User: The target is cobalamin biosynthesis protein CobE: MTEISTAPTLVVGLGCQRGCPVSTLRALLDQALQAHQIELREIKALASIDLKREEPGLIELAEQLALPLMYFSSEQLAGYQPQLTHHSDIAFERTGCYGVAESAALALAEQLTQAPAKLLISRQKYAQATLALACAA

The starting antibody Fv, with its heavy (HC) and light (LC) chains each numbered sequentially, is: VH: EVQLVQSGAEVKKPGSSVKVSCKASGYGALKYMLHWVRQAPGQGLEWIGEIMLFFGITKYNQKFKDRATLTVDKSTSTAYMELSSLRSEDTAVYYCARPRKPGSPTRLAVWGQGTLVTVSS VL: DIQMTQSPSSVSASVGDRVTITCKASQSVGDYLAWYQQKPGKSPKLLIYKYSGRQSGVPSRFSDSGSGTDFTLTISSLQPEDFATYFCQQYYSSTYTFGGGTKVEIK

Structure prediction before any mutation:
């Protein structure tokens, strides 16, 4: 049996307003990773809310990075509300979720590992985009 | 760019199992969600399930959950759909299919050529 | 599961006719509906959806409309190569479902 790596699984959750350019999403990602000394190659997947499944910026970002992009329903993300570091009433009104980026990152990290996830980068905001990063062992 | 090539036709007896393969060839093949869809003769399309090729994570149509198994061999970029306890009504062409881009929603833009599975005594 | 109901089940029409195919969802699927064309003996072909744009390579005689529960595929001037079966598919729910199909026959 191959020994299991002890390196944590790192995933990025993304939120955005309608029409958010890929350049905005990419700039936010690069800034967040640089600030936390994380290399892009350590990121395993991207996540967002299914209401954004047709956002060209998100789709293009996933293609540029050659990473899977997973979507979660507001129902799936609702269970992560107690773990959020930022609660936005405006986000809830628009999406049914108080924190898309954080919730999606936590949800995907748990889905990929079947282990509890935690936020390594709490919600970051730039223009029309939000980002968080979660890890799980 | 990523092409889908399926295994050949199969004839099976009721109660047996079939395992259909789908090779995803090309750069970045493992980044896709791969879907399985079947079509009985003269009938419409029926979604069986999906597999996230890189991670092997699956989701099934509840109708097939107890009989269908989706797997992937990452070293060959080959996905498999196994259907057990076959009945005559499982006679169909089985397709694998994918979205055009890895992050695209489930609009099935690229299809394998199909694999006819015939279940007869 | 979201049931997709297509009508008519078949239609016979002449070259140049306008053909309309409808698809009704058992509950709202928003804008997340796609149309497929399938010719005999071939794999289905993704045809058109709200977000497909002009770069899809689909002839301009095909158009789609609708939102929520009621959707329409229109062929404005039927051509001989349009003889096929057409399916709708919702991609709103994670359990994806297709309509029963509409066979378009050329008189």
């Amino acid at each position: 049996m191959t020994e299991i790596s002890t390196a944590p699984t790192l995933v990025v959750g993304l939120g955005c307003q309608r029409g958010c350019p890929v350049s905005t999403l990419r700039a936010l990602l690069d800034q967040a990773l640089q600030a936390h000394q994380i290399e892009l190659r350590e990121i395993k997947a991207l996540a967002s809310i299914d209401l954004k499944r047709e956002e060209p910026g998100l789709i293009e970002l996933a293609e540029q990075l050659a990473l899977p992009l997973m979507y979660f329903s507001s129902e799936q993300l609702a269970g992560y509300q107690p773990q959020l570091t930022h609660h936005s009433d405006i986000a809830f009104e628009r999406t049914g979720c108080y924190g898309v980026a954080e919730s999606a990152a936590l949800a995907l990290a748990e889905q990929l590992t079947q282990a509890p996830a935690k936020l390594l980068i709490s919600r970051q905001k730039y223009a029309q985009a939000t980002l968080a990063l979660a890890c799980a062992a | 760019e990523v092409q889908l090539v399926q295994s050949g036709a199969e004839v099976k007896k009721p109660g047996s199992s079939v395992k259909v393969s789908c090779k995803a060839s090309g750069y970045g093949a493992l980044k896709y969600m791969l879907h399985w869809v079947r079509q009985a003769p003269g009938q419409g399309l029926e979604w069986i399930g999906e597999i996230m090729l890189f991670f092997g994570i699956t989701k099934y149509n509840q109708k097939f959950k107890d009989r269908a198994t989706l797997t992937v061999d990452k070293s060959t970029s080959t996905a498999y759909m196994e259907l057990s306890s076959l009945r005559s009504e499982d006679t169909a062409v089985y397709y694998c299919a994918r979205p055009r881009k890895p992050g695209s929603p489930t609009r099935l833009a690229v299809w394998g050529q199909g694999t006819l599975v015939t279940v007869s005594s | 599961d979201i049931q997709m109901t297509q009508s008519p089940s078949s239609v016979s029409a002449s070259v140049g006719d306008r053909v309309t195919i409808t698809c009704k969802a058992s509950q709202s699927v928003g804008d997340y509906l796609a149309w497929y064309q399938q010719k005999p003996g071939k794999s289905p072909k993704l045809l058109i959806y709200k977000y497909s744009g002009r770069q899809s390579g689909v002839p301009s005689r095909f158009s789609d409309s609708g939102s929520g529960t009621d959707f329409t595929l229109t062929i404005s001037s039927l051509q001989p190569e349009d003889f096929a079966t057409y399916f709708c598919q919702q991609y709103y729910s994670s359990t994806y479902t297709f309509g029963g199909g509409t066979k378009v026959e050329i008189k």

Expert: Every complex discussed here is a computed model, so the binding outcomes are predictions rather than measurements.

User: What happens with HC K31R, K101S and R107G together?

Expert: This mutant is expected to hurt binding badly. In the starting design, HC K31 rests on target A66, HC K101 forms salt bridges with target E60 and E63, and HC R107 pairs with target E54. The mutant has no reliable bound arrangement. Removing two positive charges that face an acidic surface is a plausible cause, but the three edits cannot be judged separately.

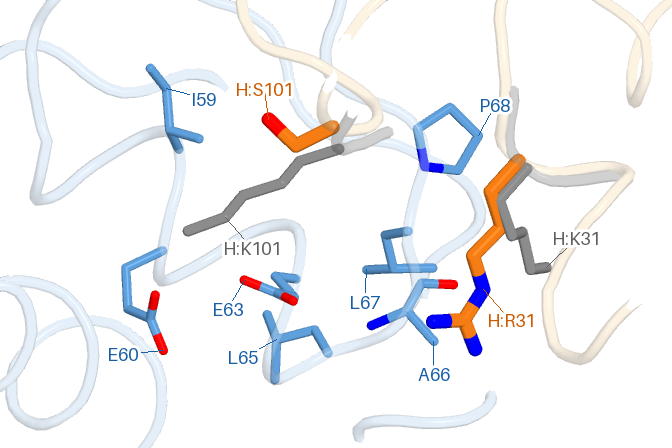
HC K31R and K101S are laid onto the earlier pose near target E60, E63 and A66, with old side chains gray, new ones orange and target residues blue. These views use one predicted model apiece and draw its polar contacts as dashes; some don't hold up in repeat predictions, and the text doesn't count them.

User: How about HC P105R with LC Y91F and Y92F?

Expert: These edits are also expected to hurt greatly. All three original residues contact target R53, and LC Y91 hydrogen bonds to target E54 too. Arginine might repel target R53, and phenylalanine lacks tyrosine's hydrogen-bonding hydroxyl, but the mutant cannot be placed confidently enough to check either idea.

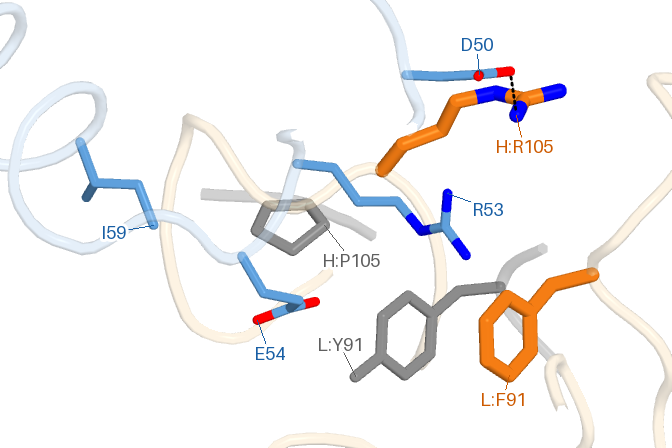
HC P105R and LC Y91F appear beside target D50, R53, E54 and I59.

User: And HC K101R alone?

Expert: Although it keeps the charge, it is expected to hurt severely. The CDR-H3 lysine lies against target I59 and E63 while making its salt bridges, whereas arginine yields no dependable complex. Its broad, flat tip may fit differently, which suggests that positive charge alone is insufficient here.

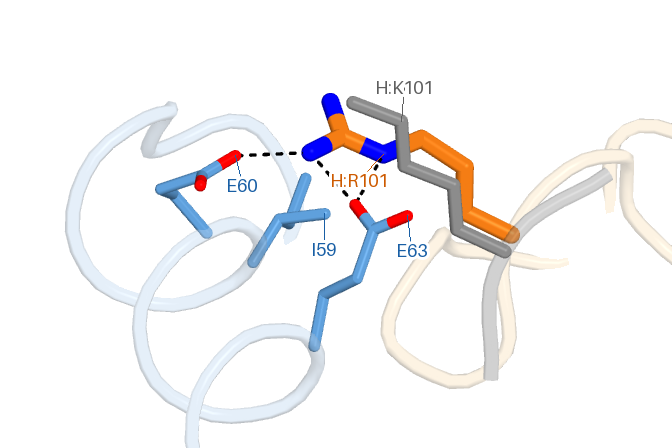
HC K101R is shown with target I59, E60 and E63.

User: What does HC F55W do?

Expert: It is expected to hurt a great deal. HC F55, in CDR-H2, sits against target K44 and L112, where a ring can meet the hydrocarbon parts of both side chains. With tryptophan the binder's position becomes uncertain, perhaps because the larger ring lacks room.

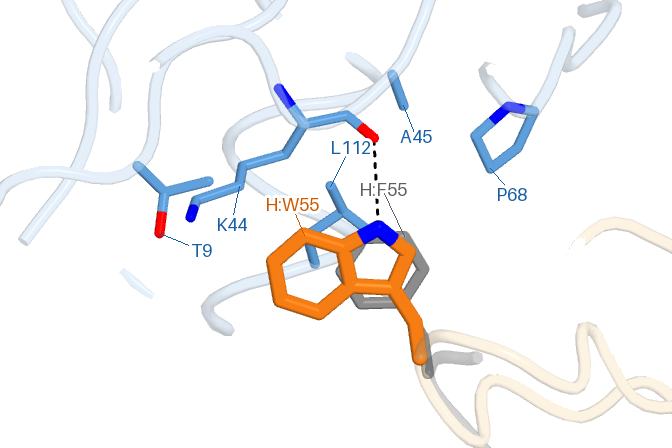
HC F55W is shown near target K44, A45, P68 and L112.

User: What about LC Y51L?

Expert: Leucine is expected to hurt sharply, so the starting design remains the parent sequence, the best so far. The CDR-L2 tyrosine lies against target E54, and the mutant gives no trustworthy pose. A branched side chain may be a poor substitute for a flat ring there.

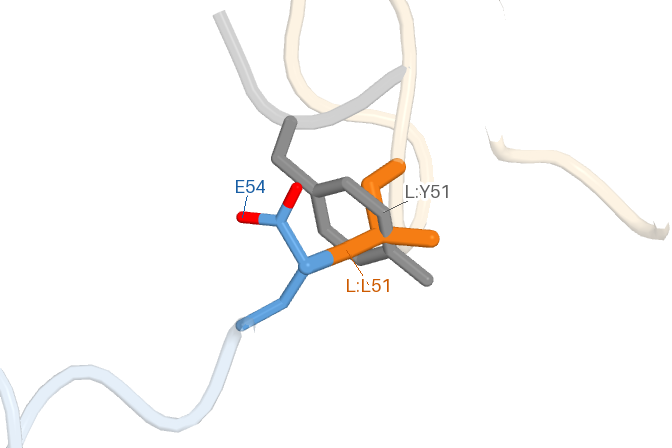
LC Y51L appears beside target E54.

User: Suppose HC P102I is combined with LC Y51G and T95P.

Expert: That combination is expected to help greatly, and all three edits enter the parent sequence. HC P102 has no stable target contact, but isoleucine in this CDR-H3 position touches target A66 and makes a backbone hydrogen bond to target E63. Unlike proline, it has a backbone NH to donate. LC G51 gives up the contact with target E54, and LC position 95 makes no steady contact before or after.

Elsewhere, HC K31 gains contact with target P68, HC K101 loses its salt bridge to target E63, and LC Y91 stops packing against target R53. The isoleucine's contacts offer one explanation for the gain, though no mutant isolates that edit.

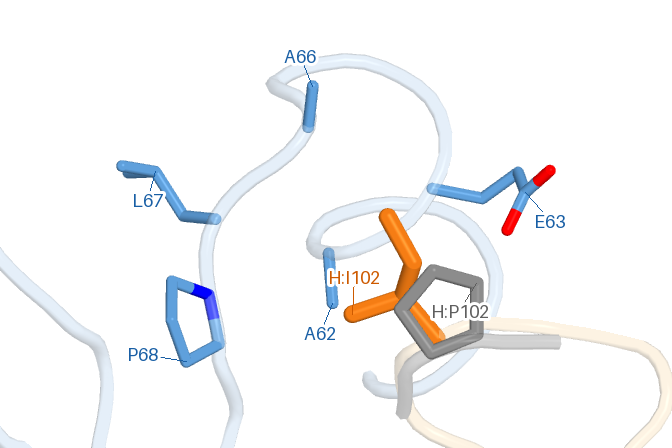
HC P102I is shown with target A62, E63, A66, L67 and P68.

User: From that parent sequence, what does HC I102H do?

Expert: It is expected to hurt heavily. Isoleucine's contacts with target E63 and A66 give way to a complex too uncertain to interpret. A polar ring probably suits the alanine's methyl group less well than an aliphatic side chain does.

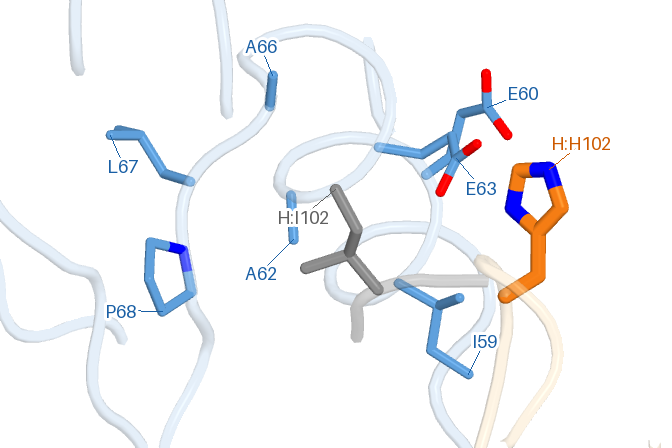
HC I102H is overlaid on the earlier pose near target A62, E63 and A66.

User: How does HC K31F fare?

Expert: Little change is expected, and the parent sequence keeps lysine. Either residue in this CDR-H1 position lies against target A66 and P68, suggesting that nonpolar surface matters more than charge there. New packing of HC F55 on target L108 and HC I57 on target M70 may offset two lost links, from HC K101 to target E60 and from LC Y91 to target E54.

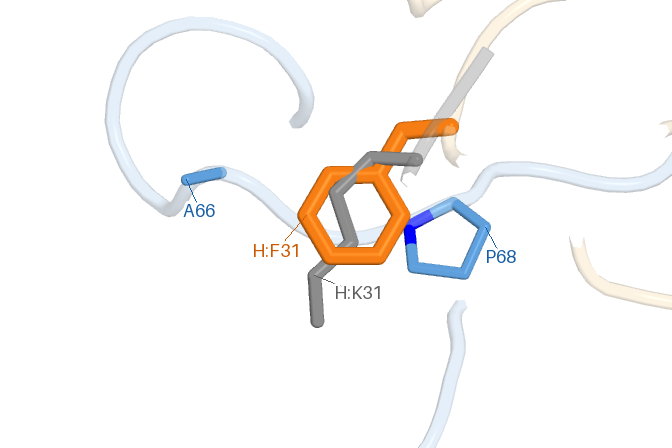
HC K31F appears beside target A66 and P68.

User: What about HC R107N with LC K50Y and Y91Q?

Expert: Together they are expected to neither help nor hurt, and none is kept. HC N107 loses the salt bridge to target E54. LC Q91 loses the hydrogen bond to that glutamate but retains the backbone bond to target R53. Meanwhile, LC Y50 packs against target E54, which the lysine only grazes. HC I57 also gains target M70, while HC I102 leaves target A66. Added packing may compensate for the lost polar contacts.

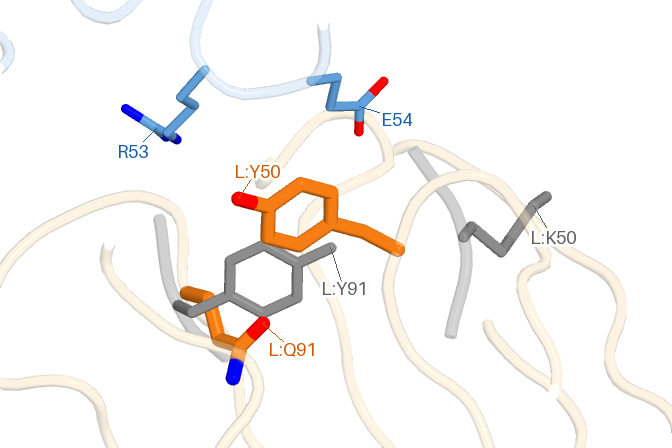
LC Y91Q and K50Y are shown with target R53 and E54.

User: And HC G103W?

Expert: This edit is expected to hurt badly. The CDR-H3 glycine makes a backbone hydrogen bond to Y71 on a target strand, and the mutant has no convincing bound pose. Such a close backbone approach probably leaves little space for a bulky side chain.

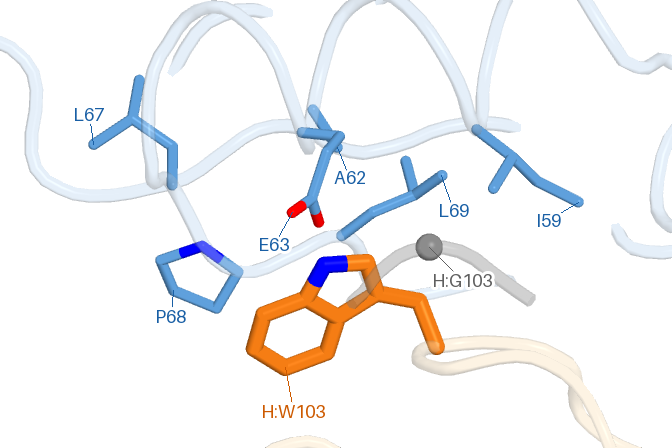
HC G103W is shown near target I59, A62, L67, P68 and L69.

User: What does HC K101Y do?

Expert: Predicted binding stays about level, so lysine remains. Tyrosine loses the salt bridge to target E60 but preserves the packing against target I59 and E63, and HC F55 gains contact with target K44. In this parent sequence, the charge seems dispensable if a suitably shaped side chain covers that helix.

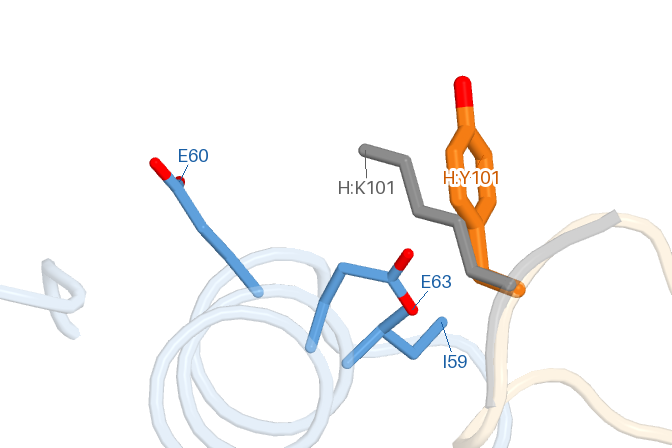
HC K101Y appears with target I59, E60 and E63.

User: And HC K101G?

Expert: Glycine is expected to hurt greatly. It only brushes target E63, losing both the packing and the salt bridge, and extra contacts from HC F55, I57 and I102 do not make up for it. Set beside tyrosine, this points to packing as the position's main job, although the earlier arginine mutant warns that size alone is not enough.

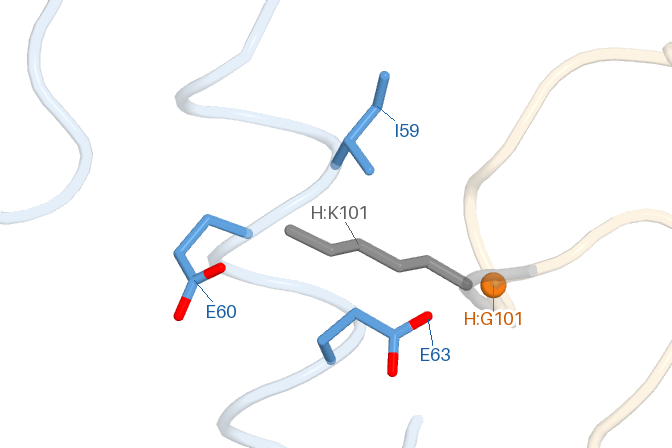
HC K101G appears with target I59, E60 and E63.

User: How about HC I102G?

Expert: It is expected to hurt severely. No reliable complex emerges once the side chain that meets target A66 is gone. Glycine and histidine could both, in principle, make the backbone bond to target E63, so isoleucine's nonpolar bulk or its influence on loop shape probably matters too.

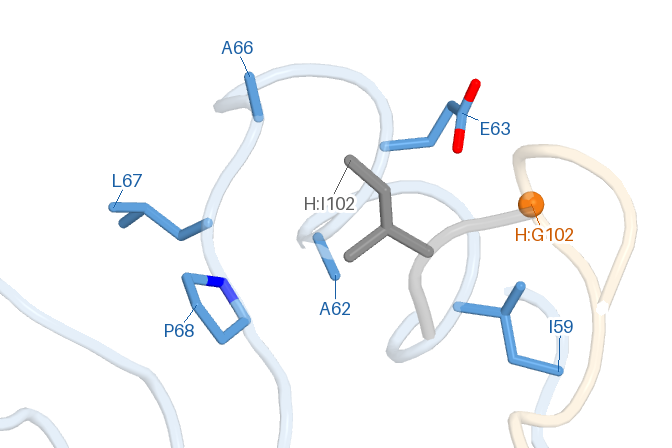
HC I102G is overlaid on the earlier pose near target A62, E63 and A66.

User: What happens with LC Y32E?

Expert: The expected effect is neutral, and the edit is not carried forward. The CDR-L1 tyrosine rests against target R53 and E54. Glutamate forms a salt bridge with the first but brings a negative charge close to the second, so the effects may cancel. HC F54 and F55 gain some packing, while HC M52 loses target P68 and LC Y91 loses its hydrogen bond to target E54.

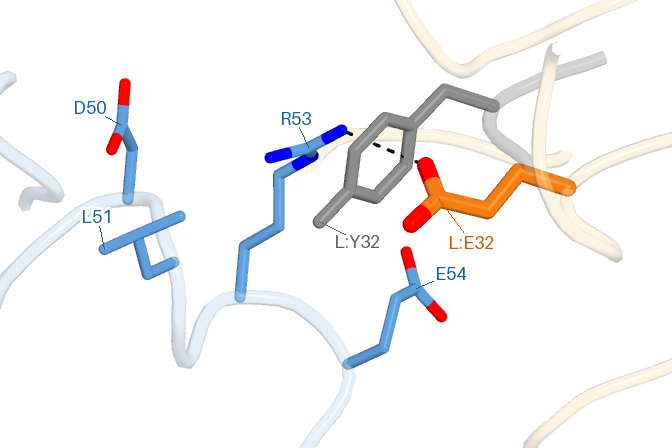
LC Y32E is shown with target D50, L51, R53 and E54.

User: What about LC G51F?

Expert: Phenylalanine is expected to help, and it joins the parent sequence. It lies against target E54, where glycine makes no lasting contact. HC P105 now reaches that glutamate as well, and HC F55 meets target K44. A flat ring may cover the glutamate's carbon chain better than leucine can, although the leucine mutant comes from a different parent sequence.

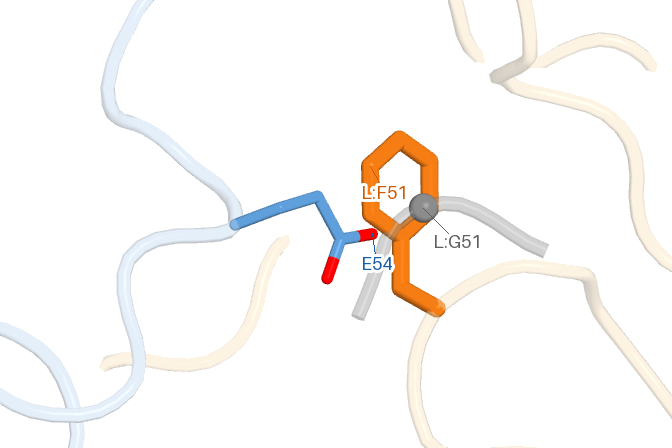
LC G51F appears beside target E54.

User: With that parent sequence, what does HC G103W do?

Expert: Here too it is expected to hurt a great deal. Tryptophan contacts target L67, P68 and L69, but the binder shifts and the backbone bond to target Y71 disappears. HC K31 loses its hydrogen bond to the backbone of target A66, and both HC K31 and M52 leave target P68. Despite new packing by HC F54, I57 and I102, accommodating the ring seems to cost more than it returns.

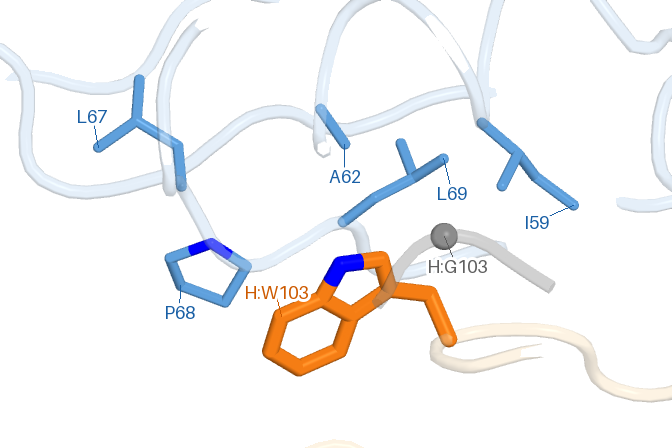
HC G103W is shown with target I59, A62, L67, P68 and L69.

User: How does HC F54L fare?

Expert: It is expected to help and is kept. The CDR-H2 phenylalanine only skims target P68, whereas leucine settles against it. The smaller, branched side chain may fit the proline ring more closely.

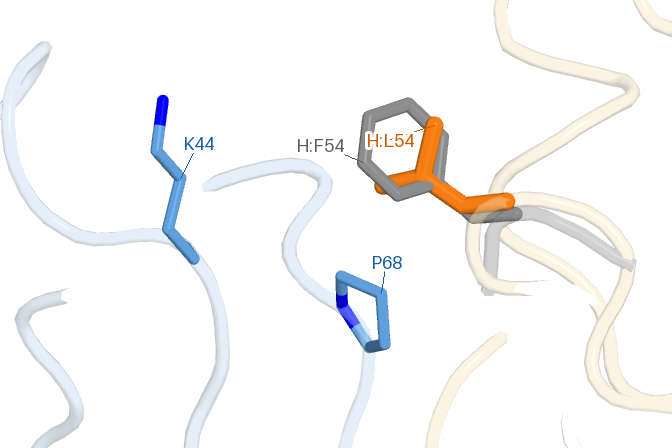
HC F54L appears near target K44 and P68.

User: Which design is best overall?

Expert: The best carries HC F54L and P102I with LC Y51F and T95P, relative to the start: VH: EVQLVQSGAEVKKPGSSVKVSCKASGYGALKYMLHWVRQAPGQGLEWIGEIMLLFGITKYNQKFKDRATLTVDKSTSTAYMELSSLRSEDTAVYYCARPRKIGSPTRLAVWGQGTLVTVSS VL: DIQMTQSPSSVSASVGDRVTITCKASQSVGDYLAWYQQKPGKSPKLLIYKFSGRQSGVPSRFSDSGSGTDFTLTISSLQPEDFATYFCQQYYSSPYTFGGGTKVEIK

Its interface is modelled with confidence, and it is predicted to bind far better than the starting design.

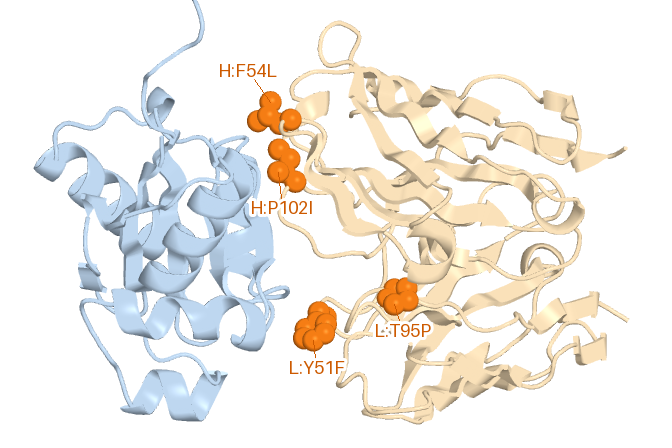
The whole final complex shows the target in pale blue and the binder in pale orange, with side chains that differ from the start as orange spheres.

User: What does this target want from a binder?

Expert: Along the target's I59 to A66 stretch, the predictions favor close CDR-H3 packing, with lysine or tyrosine at HC 101 and isoleucine at HC 102. Glycine at HC 103 appears to let the backbone reach target Y71. Target P68, M70 and L112 suit moderately sized nonpolar side chains, supplied by HC M33, M52, L54 and F55.

Around target R53 and E54, the favored design combines rings at LC 32 and 51, hydrogen bonds from LC Y91 and Y92, and a salt bridge from HC R107, though some of these contacts can be traded for others.

The predictions argue against tryptophan at HC 55 or 103, glycine or arginine at HC 101, glycine or histidine at HC 102, and leucine at LC 51. They favor side chains that add packing without displacing the binder or breaking its backbone hydrogen bonds.